The target is Sporulation initiation factor Spo0A C-terminal domain-containing protein, from Erysipelotrichales.

Target sequence, possibly a single domain: MYYSCRRNNFMNENANINEDISALLDTLEIPHHTGYSYLHTALLIAHDQPRLLAACMENFYAAIAEQYKTSIYHVEEELKHTLTAMFLAGNFKKQQLILHTLHYKQPSLRDFVKMSLNYIQIKSRE

Starting nanobody binder, numbered sequentially: QVKLQQSGGGLVQPGGSLRLSCAASESISRFIAMGWYRQAPGNQRELVATITNEGYLYYADSVKGRFTISRDNAKNTVYLQMNNLEPGDTAVYYCNLLLLTWNNERQSYWGQGTQVTVSS

Computed backbone of the complex, before any changes:
Amino acid sequence: MYYSCRRNNFMNENANINEDISALLDTLEIPHHTGYSYLHTALLIAHDQPRLLAACMENFYAAIAEQYKTSIYHVEEELKHTLTAMFLAGNFKKQQLILHTLHYKQPSLRDFVKMSLNYIQIKSRE
Amino acid sequence: QVKLQQSGGGLVQPGGSLRLSCAASESISRFIAMGWYRQAPGNQRELVATITNEGYLYYADSVKGRFTISRDNAKNTVYLQMNNLEPGDTAVYYCNLLLLTWNNERQSYWGQGTQVTVSS
Repeated sequence: MYYSCRRNNFMNENANINEDISALLDTLEIPHHTGYSYLHTALLIAHDQPRLLAACMENFYAAIAEQYKTSIYHVEEELKHTLTAMFLAGNFKKQQLILHTLHYKQPSLRDFVKMSLNYIQIKSRE
Repeated sequence: QVKLQQSGGGLVQPGGSLRLSCAASESISRFIAMGWYRQAPGNQRELVATITNEGYLYYADSVKGRFTISRDNAKNTVYLQMNNLEPGDTAVYYCNLLLLTWNNERQSYWGQGTQVTVSS
């Protein structure tokens, strides 16, 4: 007996989610450097594999590092650097709206990813 | 009202070093970050290096490994040690103090600016 399962139409969801991620990062005024690419990938990984976000962050960094053929340390440092730049010099009003940031406290990568994906989901139903 | 007094800067050859300082006129109880921006002619002002209230040291990619920021809490002063300077580091450097006001709004204070020129 032959069973044929259609693949989910993942390409359409990926195309939409990729555009939504780019729009969010641009709204937050994150510059298009290496950290932008890592954040974009982080959001995509967490969207596709949310269990990694709930688990040890080392495995999350490792997934990004493998995709970009770099070290976990470099990924972690670049992500921290990029989020700090956003917090200090980016659009603070948009940060409050999207990320629910406190006026004085930078979000962790985990909180950034969680809040960003939640915002994308809510906005997609509008 | 907090005032920022900058000192240092000047003309230096490529590969040289300079040290900038910036003193706040009084102790800052609610600061978020203090550090340096720079602006070259025709460009927007860009963040160079800063120290957060939690002690995190931030550096722009273009200066990482060459510049070192430090803070003397007793003097309410930050320092930027700039080593191995390049012509691309030529700019006016502005001290910035980012603080949280009593009504919980972010507010920036700026120093007067100091010229750094790296001549080849």

All structures and outcomes here are computed predictions, and none comes from measurement.

## Mutant 1

Binder Asn53 in CDR2 grazes target Tyr104, while binder Asn104 in CDR3 makes a backbone hydrogen bond to target His103. What do Asn53 to Asp and Asn104 to Val do to the predicted strength of the complex?

Result: They weaken it greatly. No reliable pose emerges, and neither edit can be blamed individually.

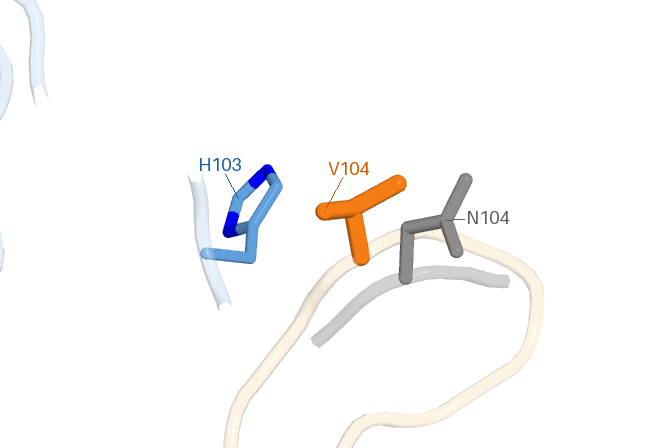
Asn104 to Val overlaid on the earlier pose near His103, with the old side chain gray, the new orange and the target blue. Throughout, dashed lines are the polar contacts of just the one model drawn; the text follows the consensus of the predictions, so the two can differ.

## Mutant 2

In CDR2, Tyr56 lies against target Lys80 and Thr84, and Tyr59 makes a backbone hydrogen bond to target His81. Would Tyr56 to Trp with Tyr59 to Asn bind better or worse than the baseline?

Result: Far worse, by prediction. The binder's placement becomes uncertain, leaving the cause unresolved.

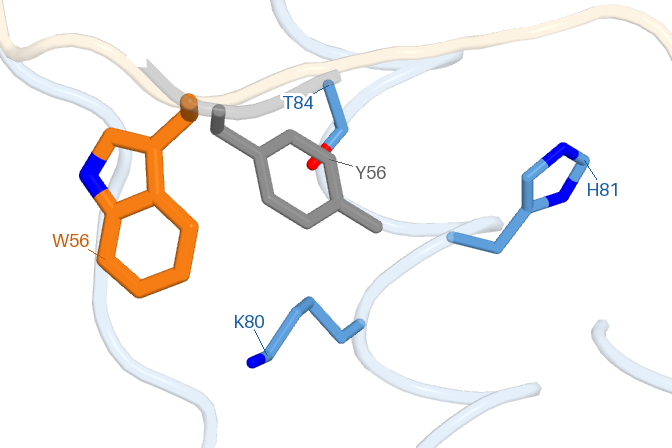
Tyr56 to Trp near target Lys80, His81 and Thr84.

## Mutant 3

Ser29 in CDR1 has no lasting contact with the target. Is Ser29 to Phe an upgrade?

Result: No, a predicted downgrade, with no dependable pose. Contacts do not explain it, though a bulky ring might disturb the loop.

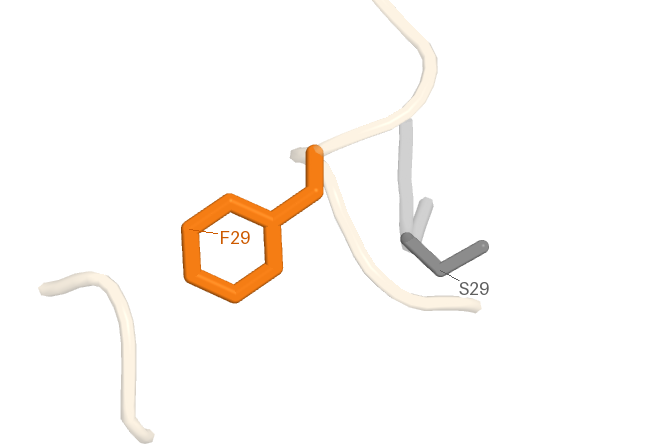
Ser29 to Phe, with no target residue close enough to draw.

## Mutant 4

Tyr56 touches target Lys80 and Thr84, and Asn104 bonds to target His103. How do Tyr56 to Trp and Asn104 to Glu affect the modelled complex?

Result: They weaken it sharply and leave its arrangement unclear. Both mutants containing Trp56 fare badly, but each carries another edit.

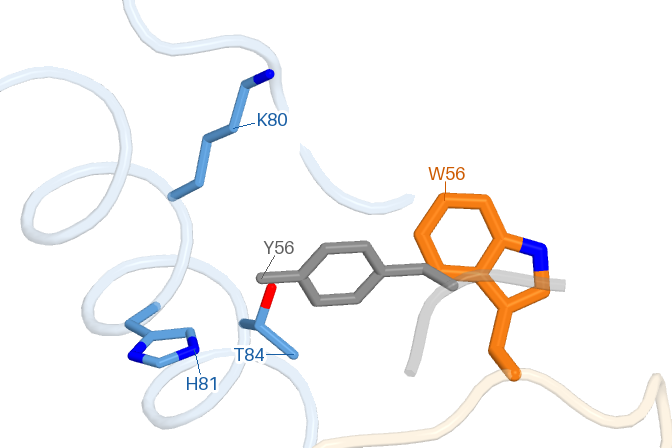
Tyr56 to Trp beside target Lys80, His81 and Thr84.

## Mutant 5

Ser108 in CDR3 makes no consistent target contact. Would Ser108 to Arg bind better or worse than the baseline?

Result: Better, by prediction, and it becomes the baseline. Arg108 hydrogen-bonds to the backbone of target Ala89 and Gly90 and rests against Ala89 and Phe92. Its length probably lets it reach carbonyl oxygens that serine cannot.

Binder Tyr37 gains a hydrogen bond to the target's Leu88 backbone and contact with Ala89. Binder Leu98 also meets Leu88, while Ile32 leaves target Tyr104.

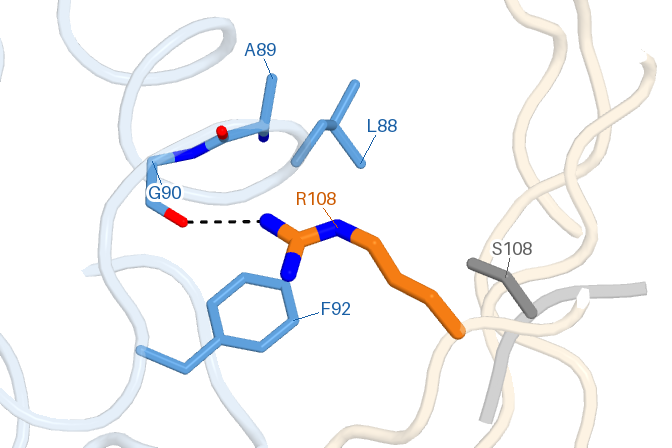
Ser108 to Arg near target Leu88, Ala89, Gly90 and Phe92.

## Mutant 6

Leu100 in CDR3 leans on target Tyr104. Is Leu100 to Pro an upgrade?

Result: No, more of a predicted sidegrade, so Leu100 stays. Proline touches target His103 instead. Binder Thr101 and Asn104 gain backbone hydrogen bonds to target His103 and Gln96, respectively, and Asn104 meets target Leu102. However, binder Leu98 loses target Leu88 and Phe92, and Arg106 stops packing against target Phe87. The gains and losses seem to cancel.

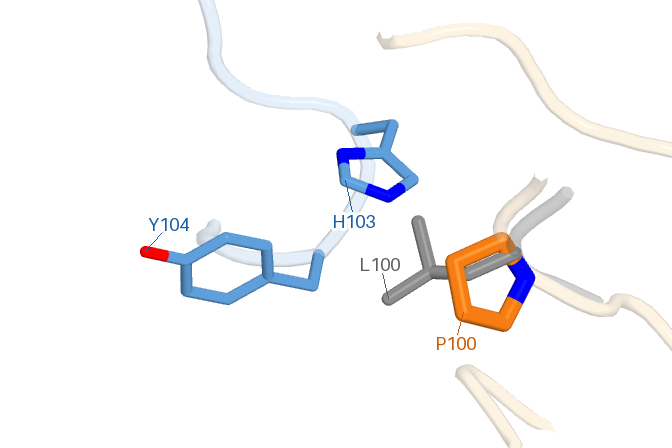
Leu100 to Pro near target His103 and Tyr104.

## Mutant 7

Tyr58 in CDR2 covers target His81, Thr84 and Ala85. What does Tyr58 to Asp do to predicted binding?

Result: It weakens it. Aspartate hydrogen-bonds to His81 and keeps Thr84, but loses Ala85. The binder shifts, bringing Ile32 and Asn53 onto target Tyr104 and Ala33 onto target Leu88. Framework Tyr37 loses its bond to Leu88, and both it and Leu47 leave target Ala89. A small, charged group probably cannot replace the ring's broad coverage of this helix.

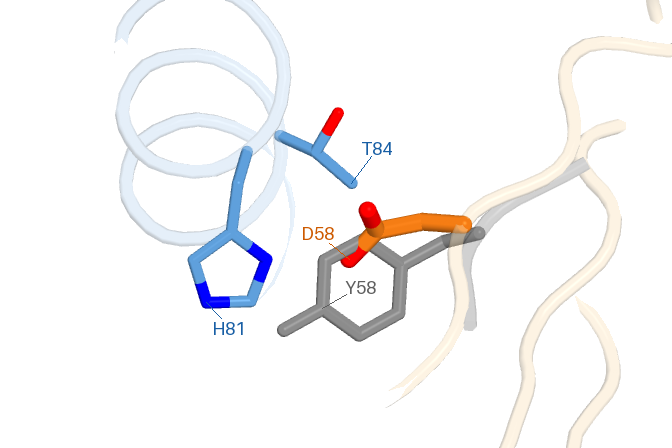
Tyr58 to Asp near target His81 and Thr84, with the old binder overlaid on the new pose.

## Mutant 8

Tyr58 contacts target His81, Thr84 and Ala85, whereas Glu105 in CDR3 has no regular partner. Would Tyr58 to Asp with Glu105 to Asp bind better or worse than the baseline?

Result: Much worse in the model, with no credible pose. The drop exceeds that of Asp58 alone, suggesting that shortening Glu105 adds harm in this combination, for reasons the contacts do not show.

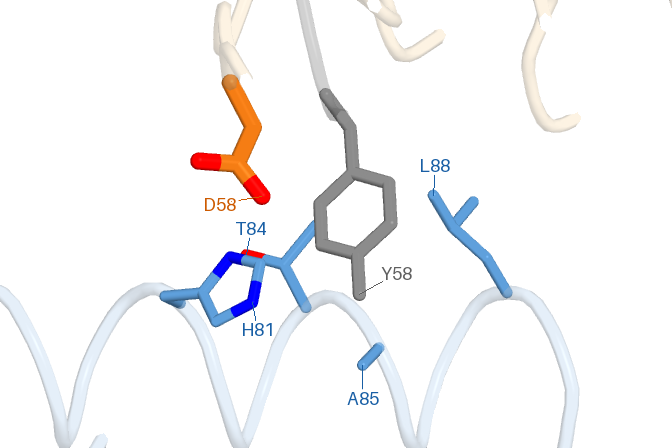
Tyr58 to Asp near target His81, Thr84, Ala85 and Leu88.

## Mutant 9

Thr50 in CDR2 sits against target Leu88. Is Thr50 to Ile an upgrade?

Result: No, a computed downgrade. Isoleucine still touches Leu88, but binder Tyr37 and Tyr59 lose their hydrogen bonds to target Leu88 and His81, and Tyr56 leaves target Lys80. Although isoleucine suits a hydrophobic partner, its extra bulk may push neighbouring contacts apart.

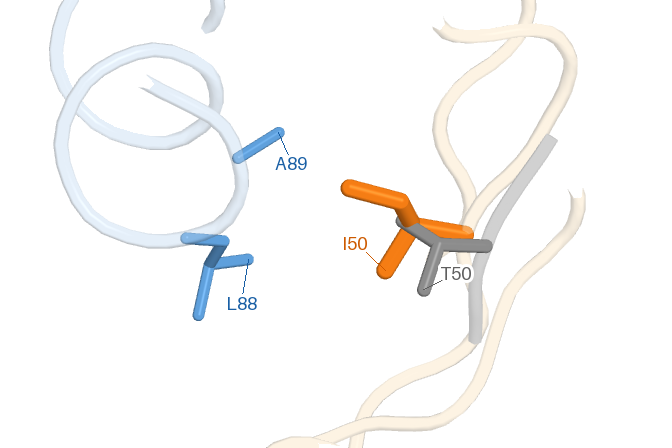
Thr50 to Ile near target Leu88 and Ala89, with the old binder overlaid on the new pose.

## Mutant 10

In CDR3, Leu98 touches target Leu88 and Phe92, and Leu100 touches target Tyr104. What do Leu98 to Phe and Leu100 to Ile do to the complex's expected strength?

Result: They reduce it greatly, and no settled pose remains. Since position 100 tolerates proline, crowding by Phe98 is plausible, but the edits are not tested separately.

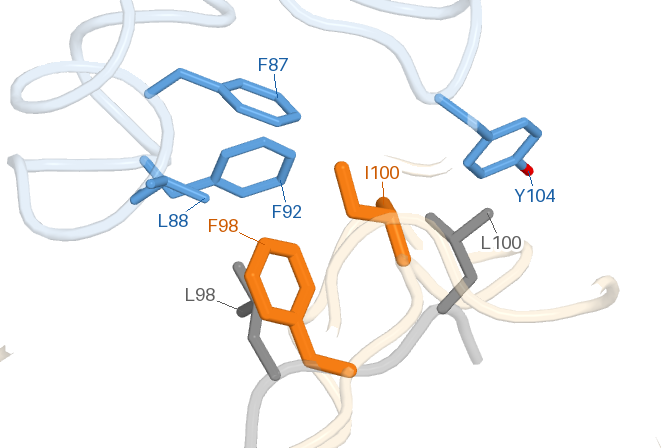
Leu98 to Phe and Leu100 to Ile near target Phe87, Leu88, Phe92 and Tyr104.

## Mutant 11

Tyr56 rests on target Lys80 and Thr84, and Tyr58 on target His81, Thr84 and Ala85. Would Tyr56 to Ser with Tyr58 to Trp bind better or worse than the baseline?

Result: Better, by prediction, and both edits join Arg108 in the new baseline. Ser56 makes no persistent contact. Trp58 keeps tyrosine's partners and adds hydrogen bonding to His81, including its backbone. The indole offers both a broad face and a hydrogen-bond donor, while serine may leave it room. Neither edit can take sole credit.

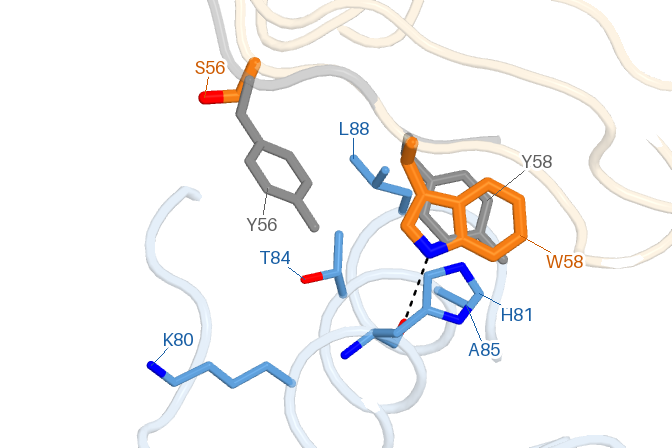
Tyr56 to Ser and Tyr58 to Trp near target Lys80, His81, Thr84, Ala85 and Leu88.

## Mutant 12

Trp58 bonds to target His81 and covers it along with Thr84 and Ala85. Is Trp58 to Asp an upgrade?

Result: No, a modelled downgrade. Aspartate still bonds to His81 and touches Thr84, but loses Ala85 and the bond to His81's backbone. Binder Leu47 leaves target Ala89 and replaces Tyr59 in backbone bonding to His81. Binder Ile32 reaches target Phe87, Gln44 bonds to the target's His32 backbone, and Asp61 escapes the like charge of target Glu78. These gains apparently cannot make up for the ring.

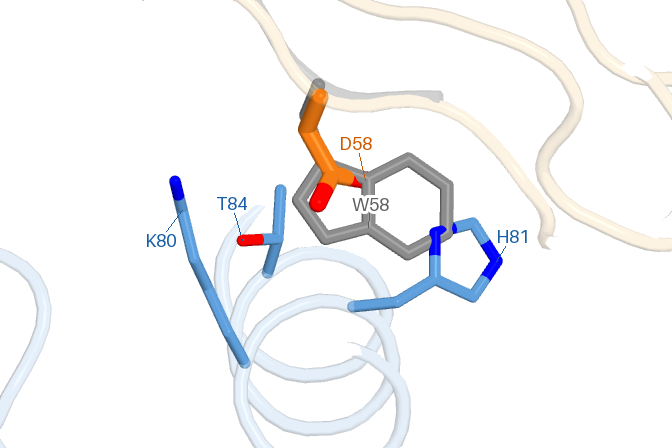
Trp58 to Asp near target Lys80, His81 and Thr84, with the old binder overlaid on the new pose.

## Mutant 13

Trp58 spans target His81, Thr84 and Ala85, and Asn104 bonds to target His103. How do Trp58 to Ile and Asn104 to His change predicted binding?

Result: They weaken it severely, leaving no trustworthy pose. Isoleucine lacks the indole's breadth and donor, but either edit could be responsible.

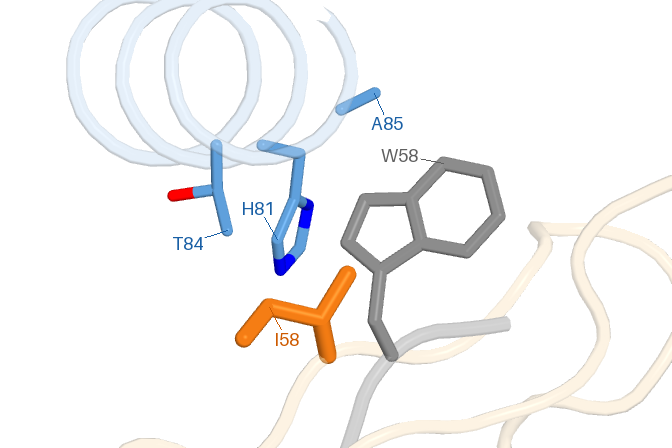
Trp58 to Ile near target His81, Thr84 and Ala85.

## Mutant 14

Arg108 bonds to the backbone of target Ala89 and Gly90 and touches Ala89 and Phe92. Would Arg108 to Gly bind better or worse than the baseline?

Result: Far worse, by prediction, with no well-defined pose. Glycine removes the side chain behind those contacts and may also loosen CDR3.

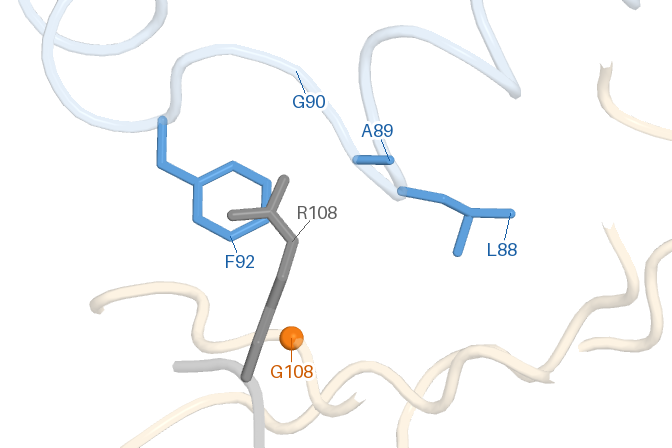
Arg108 to Gly near target Leu88, Ala89, Gly90 and Phe92.

## Mutant 15

Trp58 engages target His81, Thr84 and Ala85, while Asn104's backbone bonds to target His103. Is Trp58 to Asp with Asn104 to Gly an upgrade?

Result: No, a large predicted downgrade. Asp58 holds only His81 and lies near the like-charged target Glu77, while Gly104 just brushes His103. Binder Ile32, Leu47, Tyr59 and Asp61 change partners much as in mutant 12. The drop is larger than with Asp58 alone, suggesting that glycine's flexibility unsettles the bond to His103.

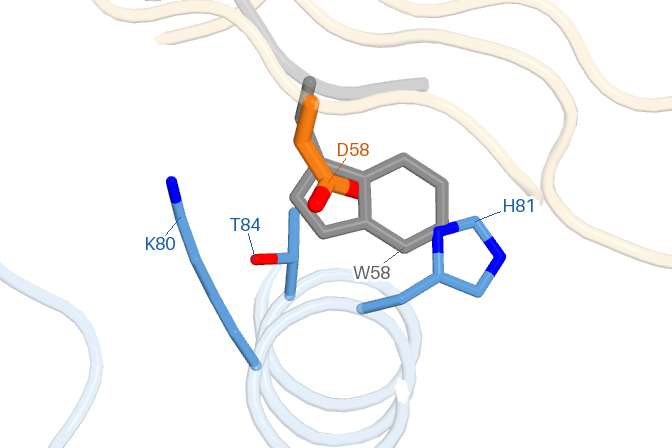
Trp58 to Asp near target Lys80, His81 and Thr84, with the old binder overlaid on the new pose.

## What this target wants

Mutant 11 is the best design, carrying Tyr56 to Ser, Tyr58 to Trp and Ser108 to Arg. It is predicted to bind far better than the start, with moderate confidence in its interface.

Final sequence: QVKLQQSGGGLVQPGGSLRLSCAASESISRFIAMGWYRQAPGNQRELVATITNEGSLWYADSVKGRFTISRDNAKNTVYLQMNNLEPGDTAVYYCNLLLLTWNNERQRYWGQGTQVTVSS

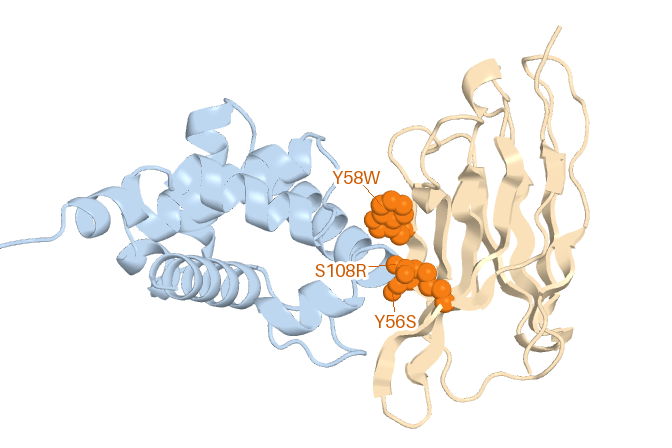
The final complex, with the target pale blue, the binder pale orange and changed side chains as orange spheres.

The predictions favor a large aromatic residue at binder position 58, over target His81, Thr84 and Ala85, with tryptophan alongside Ser56 the best combination tried. They also favor a long hydrogen-bond donor, arginine, at 108 to reach the target's Ala89 and Gly90 backbone.

Between these anchors, binder Tyr37, Leu47, Thr50 and Leu98 cover the target's hydrophobic Leu88, Ala89 and Phe92. Binder Arg106 engages target Phe87, Phe92, Gln95 and His103, while Leu100 meets target His103 and Tyr104. Backbone bonds from binder Tyr59 and Asn104 hold target His81 and His103. Keeping Asn104 looks prudent, although it is only ever replaced alongside another edit.

The predictions argue against aspartate at 58, glycine at 108, and added bulk such as isoleucine at 50 or phenylalanine at 29.